# A minibinder against bacterial 7,8-dihydroneopterin aldolase

The binder covered two neighbouring stretches on the surface of bacterial 7,8-dihydroneopterin aldolase: a short helix with its flanking residues, and a long loop. These offered a mix of nonpolar side chains, charges and exposed backbone. All structures and binding effects described here came from computation rather than measurement.

Target sequence: MGKKLSYTIRLNNVVVYGFHGVHPEEKTLGQRFEIDLEYRLKNPADPWKDEEHSTISYVNAHSIISRVCSEKSFNLIETLGNRIIEEMRESYLVDFIVVRIRKPSVPIQGILDYVEVEVVWQAESE

Starting binder, 87 residues: GSKTRIPATIVAREYTNKKGKKRTYYEVDEAESEKPMYALQFILSQLNQIAKTKDVDIDLSEVFSLDEDGNIIFDKDAFLAVRRRYQ

Predicted complex (target, then binder):
């Protein structure tokens, strides 16, 4: 059957500046992005043993977000989200990953808090 | 230094912050076409987001100047410096 406990890890509101977007100004000036990452490891550290075996996953996850956002320019923020998921899955076996990406600087007349896109990956049942 | 002419104009608008104080945000007034419209909207949206988040008014003369015909000259380096100041 496996272990009795599971837990979800969340990185909330990771702020990065990136050059993502379809328009030339987005690609040259960049903008602020706010990113949430949520995941569940298939083989997490046992919370009853209070032992650390390797680099803590949320430290590495933060590094993944920062690097993916800075190293390339994506046209769609959905694609940015998918790339973050791909990088996480290359490092970890997960039950699911959710990435939420917010653009607080939306080029729309008036004031808007942000536009947000959510990308979800979930392992198959069984 | 990179300065770019944007054939568009800016209008100031008011809003009231959570403390009840009147503040300013900026919109595109008129633009020659969709490209300068989007470019200016994108730049202003970032300045407005900073102004709202930090609860300040942004001095547009730090980022923009006017040419002889009254068209906006955008200073990219100045814009990035303003953005960096509030990070």
């Amino acid at each position: 059957m496996g272990k009795k406990l599971s837990y979800t890890i969340r990185l909330n509101n990771v702020v990065v500046y990136g050059f993502h977007g379809v328009h030339p100004e987005e690609k040259t000036l960049g903008q602020r992005f706010e990113i949430d990452l949520e995941y569940r490891l298939k083989n997490p550290a046992d919370p009853w043993k209070d032992e650390e075996h390797s680099t803590i996953s949320y430290v590495n996850a933060h590094s993944i977000i920062s690097r993916v956002c800075s190293e390339k320019s994506f046209n769609l923020i959905e694609t940015l989200g998918n790339r973050i998921i791909e990088e996480m899955r290359e490092s970890y076996l997960v039950d699911f990953i959710v990435v939420r990406i917010r653009k607080p600087s939306v080029p729309i007349q008036g004031i808007l808090d942000y536009v947000e896109v959510e990308v979800v990956w979930q392992a198959e049942s069984e | 230094g990179s300065k770019t002419r944007i054939p568009a104009t800016i209008v100031a608008r008011e809003y009231t912050n959570k403390k009840g104080k009147k503040r300013t945000y900026y919109e595109v007034d008129e633009a020659e076409s969709e490209k300068p419209m989007y470019a200016l909207q994108f730049i202003l949206s970032q300045l407005n987001q900073i102004a709202k988040t930090k609860d300040v008014d942004i001095d547009l003369s730090e980022v923009f100047s006017l040419d002889e015909d009254g068209n906006i000259i955008f200073d990219k380096d100045a814009f990035l410096a303003v953005r960096r100041r509030y990070q």

The binder's helix 1 lay across both stretches, the target's E25 to Q31 and its loop from P104 to D113. Binder strand 3 ran beside that loop, while helix 2 reached target L29 and Y17. Each trial was made on the running best and compared with it, beginning with the starting design.

## Helix 1 and the end of helix 2

Trial 1 combined A39V and S45P in helix 1, where A39 had rested against target E25 and S45 against target S105. Predicted binding was far weaker, and the model could not place the variant reliably. Proline probably disrupted the helix, though the branched valine may also have fitted poorly.

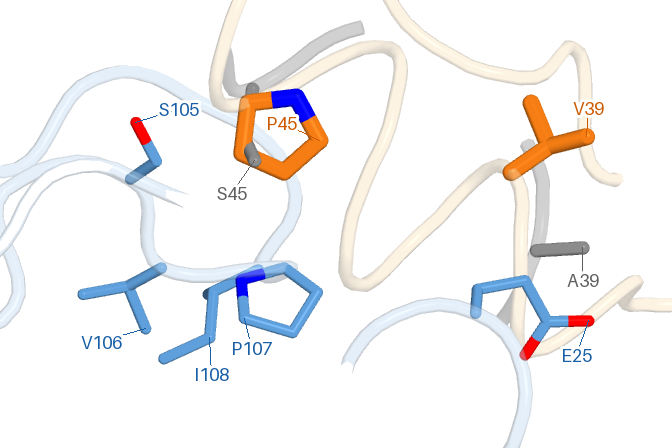
S45P and A39V laid onto the earlier pose near target E25 and S105 to I108, with old side chains gray, new ones orange and target residues blue. These views use one predicted model apiece and draw its polar contacts as dashes; some don't hold up in repeat predictions, and the text doesn't count them.

Trial 2 made Y38N and R83W. Binder Y38 had touched target H23 and P107 and hydrogen-bonded to E26; binder R83 had met target Y17 and bonded to the backbone of L29 and G30. The pair was predicted to be severely damaging, and no dependable complex emerged. Either lost ring contacts or lost arginine bonds could have been responsible.

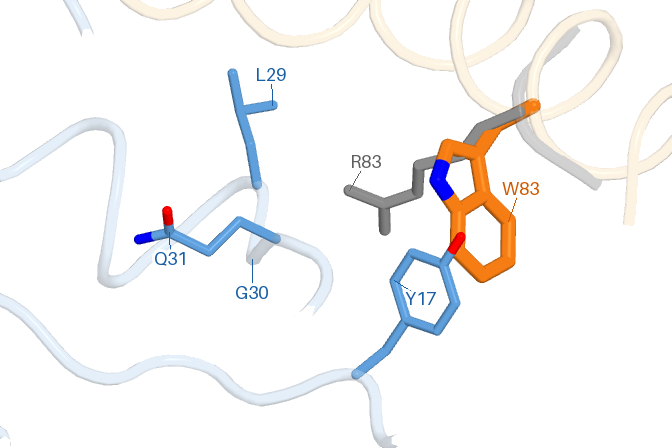
R83W laid onto the earlier pose beside target Y17, L29, G30 and Q31.

Trial 3 paired S45Q, at the contact with target S105, with R83Q, at the bonds to target L29 and G30. By the model, this variant was much less likely to bind, and its position was uncertain. Glutamine may have been too short at 83, too long at 45, or both.

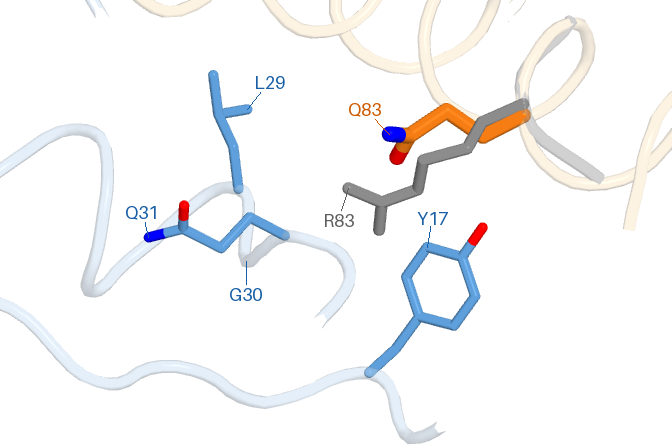
R83Q laid onto the earlier pose near target Y17 and L29 to Q31.

Trial 4 made S45N alone, replacing the serine that lay against target S105. The replacement was predicted to be advantageous and entered the running best. N45 kept that contact and added hydrogen bonds to the backbone of target V106 and I108. Its amide, able both to donate and to accept, apparently matched the loop's exposed peptide groups. Elsewhere, binder Q41 gained a bond to target Q109, while binder Y38 lost its bond to target E26.

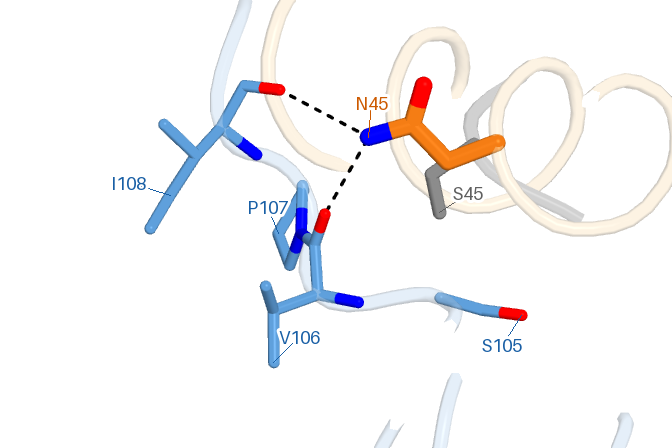
S45N beside target S105, V106, P107 and I108.

Trial 5 brought together Q46N and L80F. Binder Q46 had bonded to the backbone of target G30 and touched Q31 and S105, whereas binder L80 had only grazed target L29. The variant was predicted to bind more tightly, and both replacements were carried forward. F80 now lay against L29, while the shorter N46 largely withdrew from its partners. Fuller burial of the target's leucine was a plausible reason, but neither replacement was tried alone.

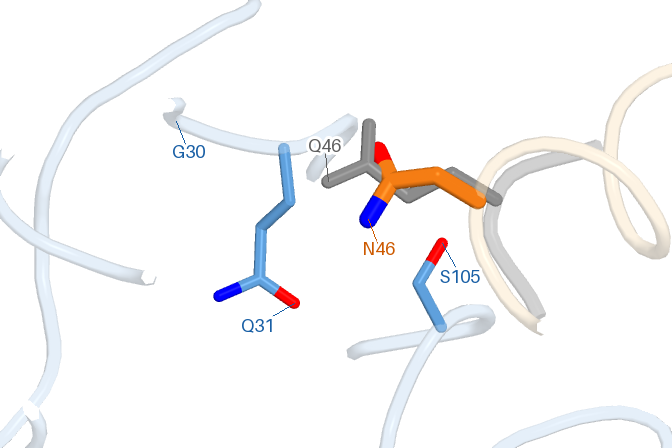
Q46N near target G30, Q31 and S105.

## Around the target's Q109

Trial 6 made E30L in a binder loop, where the glutamate had touched target Q109. Predicted binding was essentially unchanged, so the running best stood. Leucine made the same contact, suggesting that it did not depend on charge.

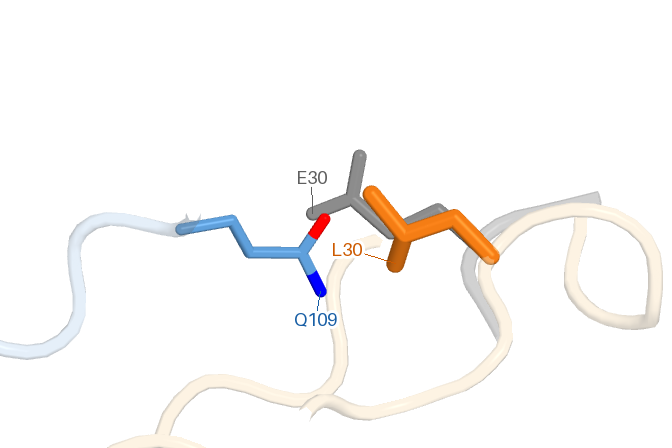
E30L next to target Q109.

Trial 7 combined V28L and Q41M. In binder strand 3, V28 had made a backbone hydrogen bond to target Q109; in helix 1, Q41 had touched target P107 and Q109 and bonded to the latter. Together they were predicted to impair binding greatly, leaving no trustworthy arrangement. Methionine could not replace the amide's bond, although leucine might also have disturbed the strand.

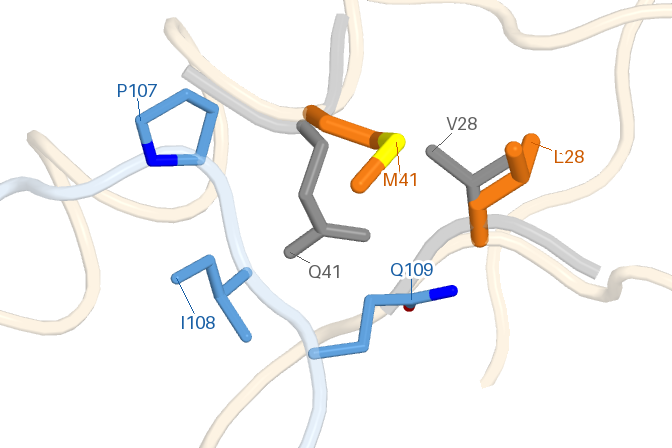
Q41M and V28L with target P107, I108 and Q109.

## Helix 1 along the target's long loop

Trial 8 made N45D, at the binder asparagine that touched target S105 and V106 and bonded to the backbone of V106 and I108. Predicted binding became much weaker, with no settled placement. Aspartate has nearly the same shape but cannot donate a side-chain hydrogen bond, and it probably put a negative charge beside backbone carbonyls.

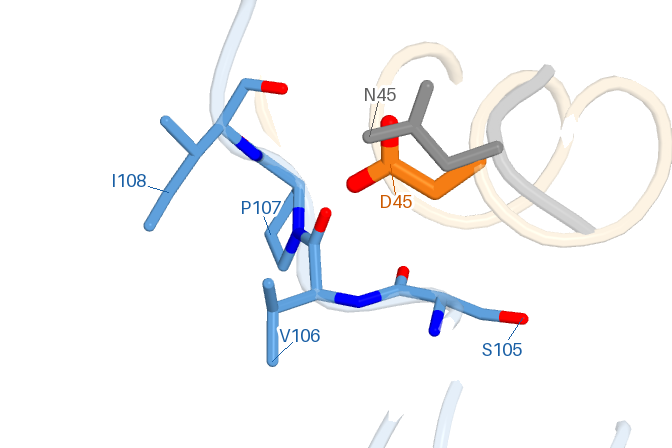
N45D laid onto the earlier pose beside target S105 to I108.

Trial 9 joined N45Q, at those same backbone bonds, to F80K, at the ring against target L29. The combination was predicted to be highly damaging, and the model found no convincing fit. An extra methylene may have pushed the amide out of register, while lysine brought charge to a nonpolar contact.

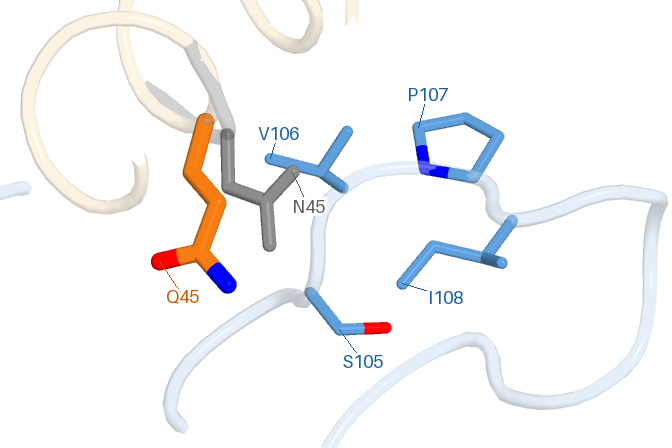
N45Q with target S105 to I108.

Trial 10 made Q41N alone, shortening the binder side chain that met target P107 and bonded to Q109. The model rated this variant far less likely to bind and could not position it with confidence. Since the amide was retained, reach was the likely problem.

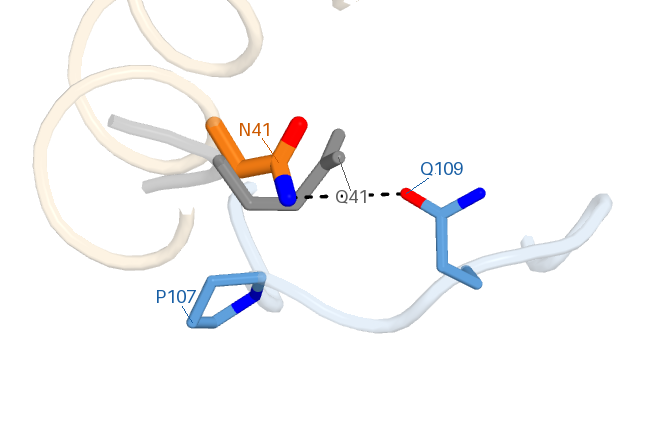
Q41N near target P107 and Q109.

Trial 11 combined N45R with K76R. N45 had held the target's loop backbone, and K76, in binder helix 2, had rested on target L29. The variant was predicted to bind far more weakly and had no well-defined docking position. Arginine was probably too large for the asparagine's site; the milder replacement at 76 could not be judged separately.

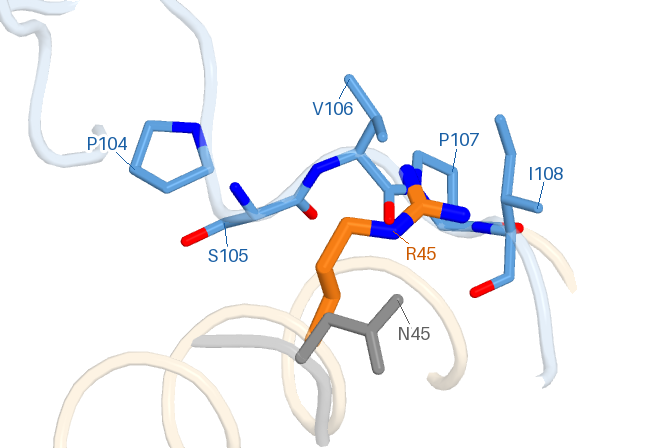
N45R laid onto the earlier pose along target P104 to I108.

Trial 12 paired Y38L with N45D. Binder Y38 at this stage touched target H23, E25 and P107, and N45 still bonded to the loop backbone. A large loss of binding was predicted, without a reliable complex. N45D had done as much alone, so the trial revealed little about leucine at 38.

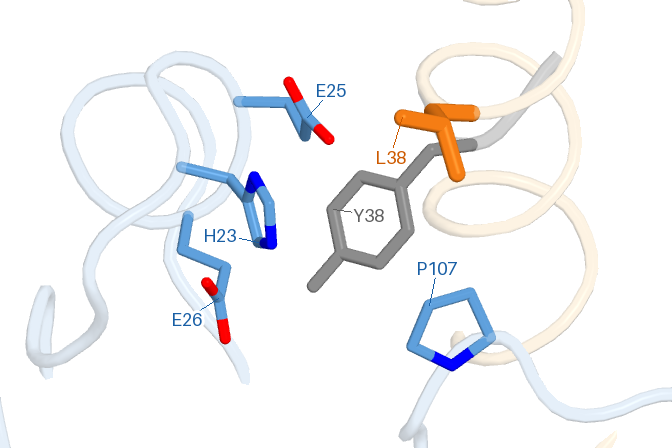
Y38L laid onto the earlier pose near target H23, E25, E26 and P107.

Trial 13 made Y38K by itself, replacing the ring that met target H23, E25 and P107. This was predicted to impair binding severely, and the binder's placement became uncertain. Despite the target's nearby glutamates, a flexible positive side chain apparently could not stand in for the broad aromatic surface.

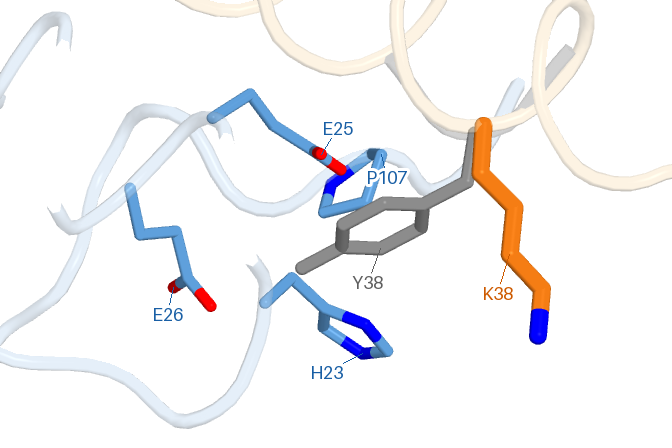
Y38K laid onto the earlier pose beside target H23, E25, E26 and P107.

Trial 14 made F42L in the middle of helix 1, where the ring spanned target E25, E26, L29, Q31 and P107. Predicted binding was weaker, and the phenylalanine stayed. Leucine kept E25, E26 and P107 but lost L29 and Q31, suggesting that it was too small to fill the space between the target's two stretches.

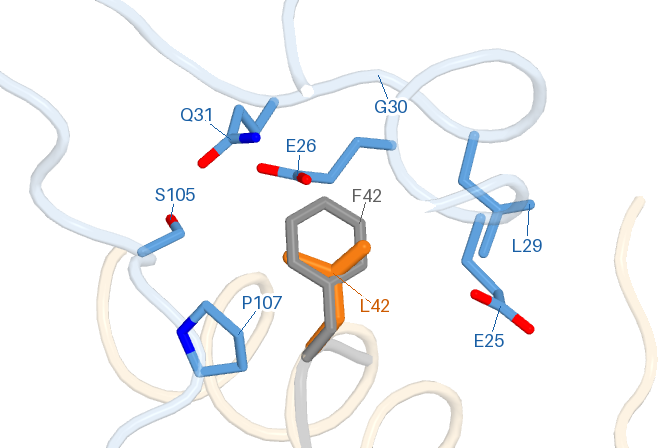
F42L among target E25, E26, L29, G30, Q31, S105 and P107.

Trial 15 combined M37Q and K52R. Binder M37, in a loop, had no consistent target contact, while K52 had formed a salt bridge with target D113. The pair was predicted to improve binding and became part of the running best. Q37 likewise made no steady contact, but R52 kept the bridge and added hydrogen bonds to the backbone of target P104 and D113. The guanidinium's extra donors offered the likeliest explanation, though it was not isolated. Binder Y15, Y25 and Y38 lost contacts with target I111, G110 and H23, respectively.

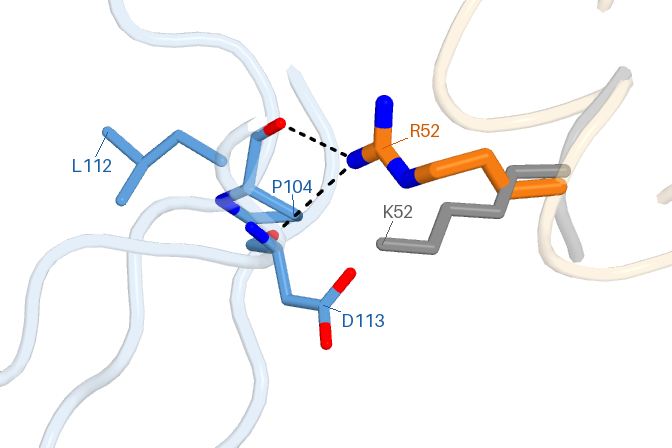
K52R with target P104, L112 and D113.

## The L29 patch and the interface margins

Trial 16 made I43N, where the helix 1 isoleucine had lain against target L29. Predicted binding fell sharply, and no credible complex was found. A polar amide probably spoiled the nonpolar lining around that leucine, and may also have loosened the binder's own core.

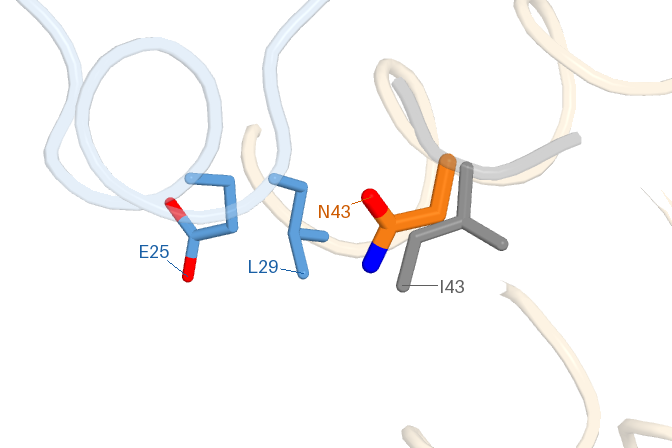
I43N near target E25 and L29.

Trial 17 brought together Q41L and R52A. Binder Q41 had bonded to target Q109, and R52 had engaged target P104 and D113. The variant was far less likely to bind, by the model, which could not settle on its position. Neither new side chain could make hydrogen bonds, so two polar anchors were presumably lost, in unknown proportions of importance.

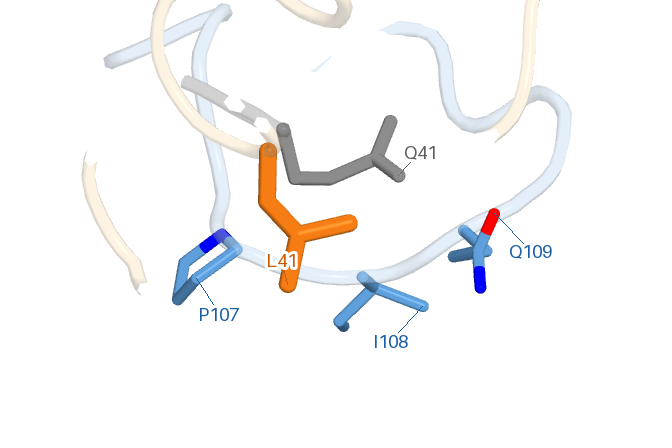
Q41L beside target P107, I108 and Q109.

Trial 18 made K76E and F80I, at two helix 2 residues that both touched target L29. The pair was predicted to be damaging and was not kept. E76 still reached L29, but I80 no longer held a contact. Binder F42 also lost target S105 and P107, while binder Y15 regained target I111. Reduced cover over L29 was a plausible cause, though the charge reversal may have contributed.

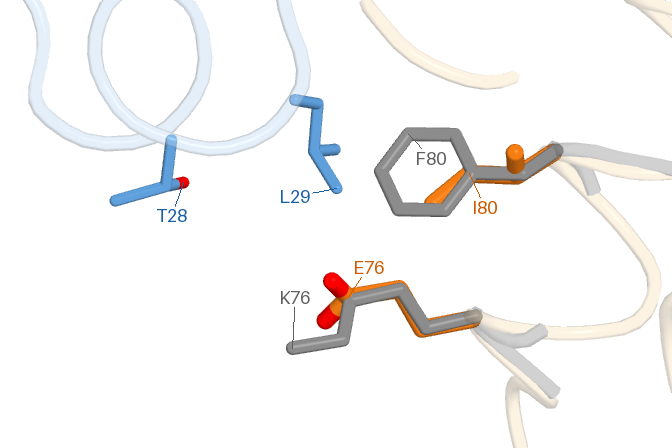
K76E and F80I near target T28 and L29.

Trial 19 combined E30D and Q87E, in binder loop positions that had touched target Q109 and Y17, respectively. Both together were predicted to be tolerated, with no clear gain, and the running best was retained. D30 only brushed Q109, E87 stayed against Y17, and binder Y25 regained target G110. These peripheral sites appeared to allow some variation.

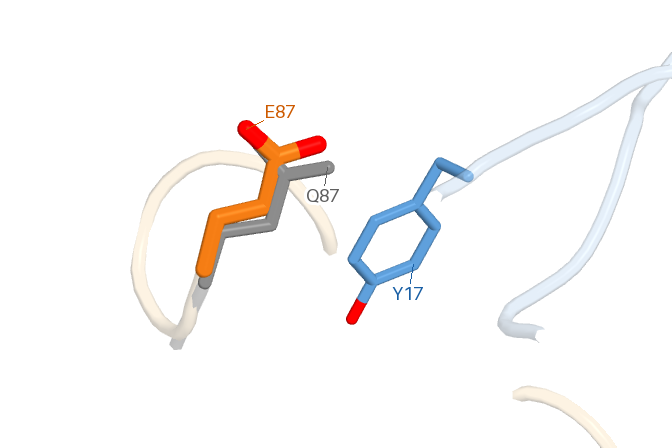
Q87E next to target Y17.

## What the target wants from a binder

The best design overall came from trial 15 and carried M37Q, S45N, Q46N, K52R and L80F. It was predicted to bind far more tightly than the start, with a confidently modelled interface.

Final binder: GSKTRIPATIVAREYTNKKGKKRTYYEVDEAESEKPQYALQFILNNLNQIARTKDVDIDLSEVFSLDEDGNIIFDKDAFFAVRRRYQ

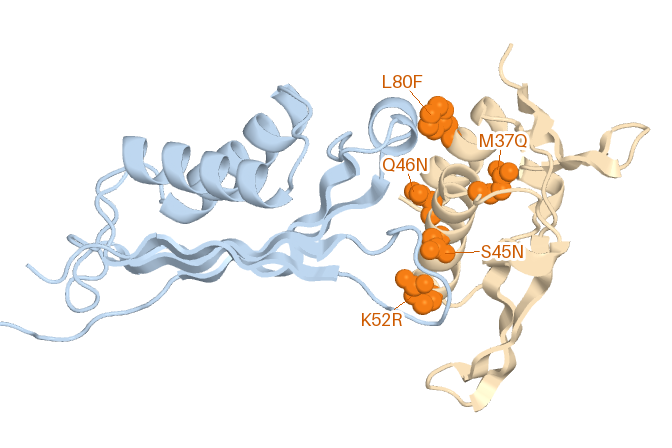
The whole final complex, with the target pale blue, the binder pale orange and the side chains that differ from the start as orange spheres.

Along the target's long loop, the predictions favor polar side chains of the right length. The binder's best choices were asparagine at 45 for the backbone of target V106 and I108, and glutamine at 41 for target Q109. Arginine at 52, reaching target P104 and D113, was favored as part of a pair.

Around target L29, the predictions favor nonpolar bulk: phenylalanine at binder 42, isoleucine at 43 and probably phenylalanine at 80, alongside F74 and F79. Binder R83 seems worth keeping for its backbone bonds, although it was only replaced in pairs. So does Y38, which lysine could not replace, even though the ring was not among the final design's steady contacts.

The predictions argue against a negative charge at binder 45, a shorter amide at 41, a smaller side chain at 42 and a polar one at 43. Proline or long side chains at 45 also look risky, on evidence from paired replacements. Binder positions 30 and 87 appear to leave the most room for variation.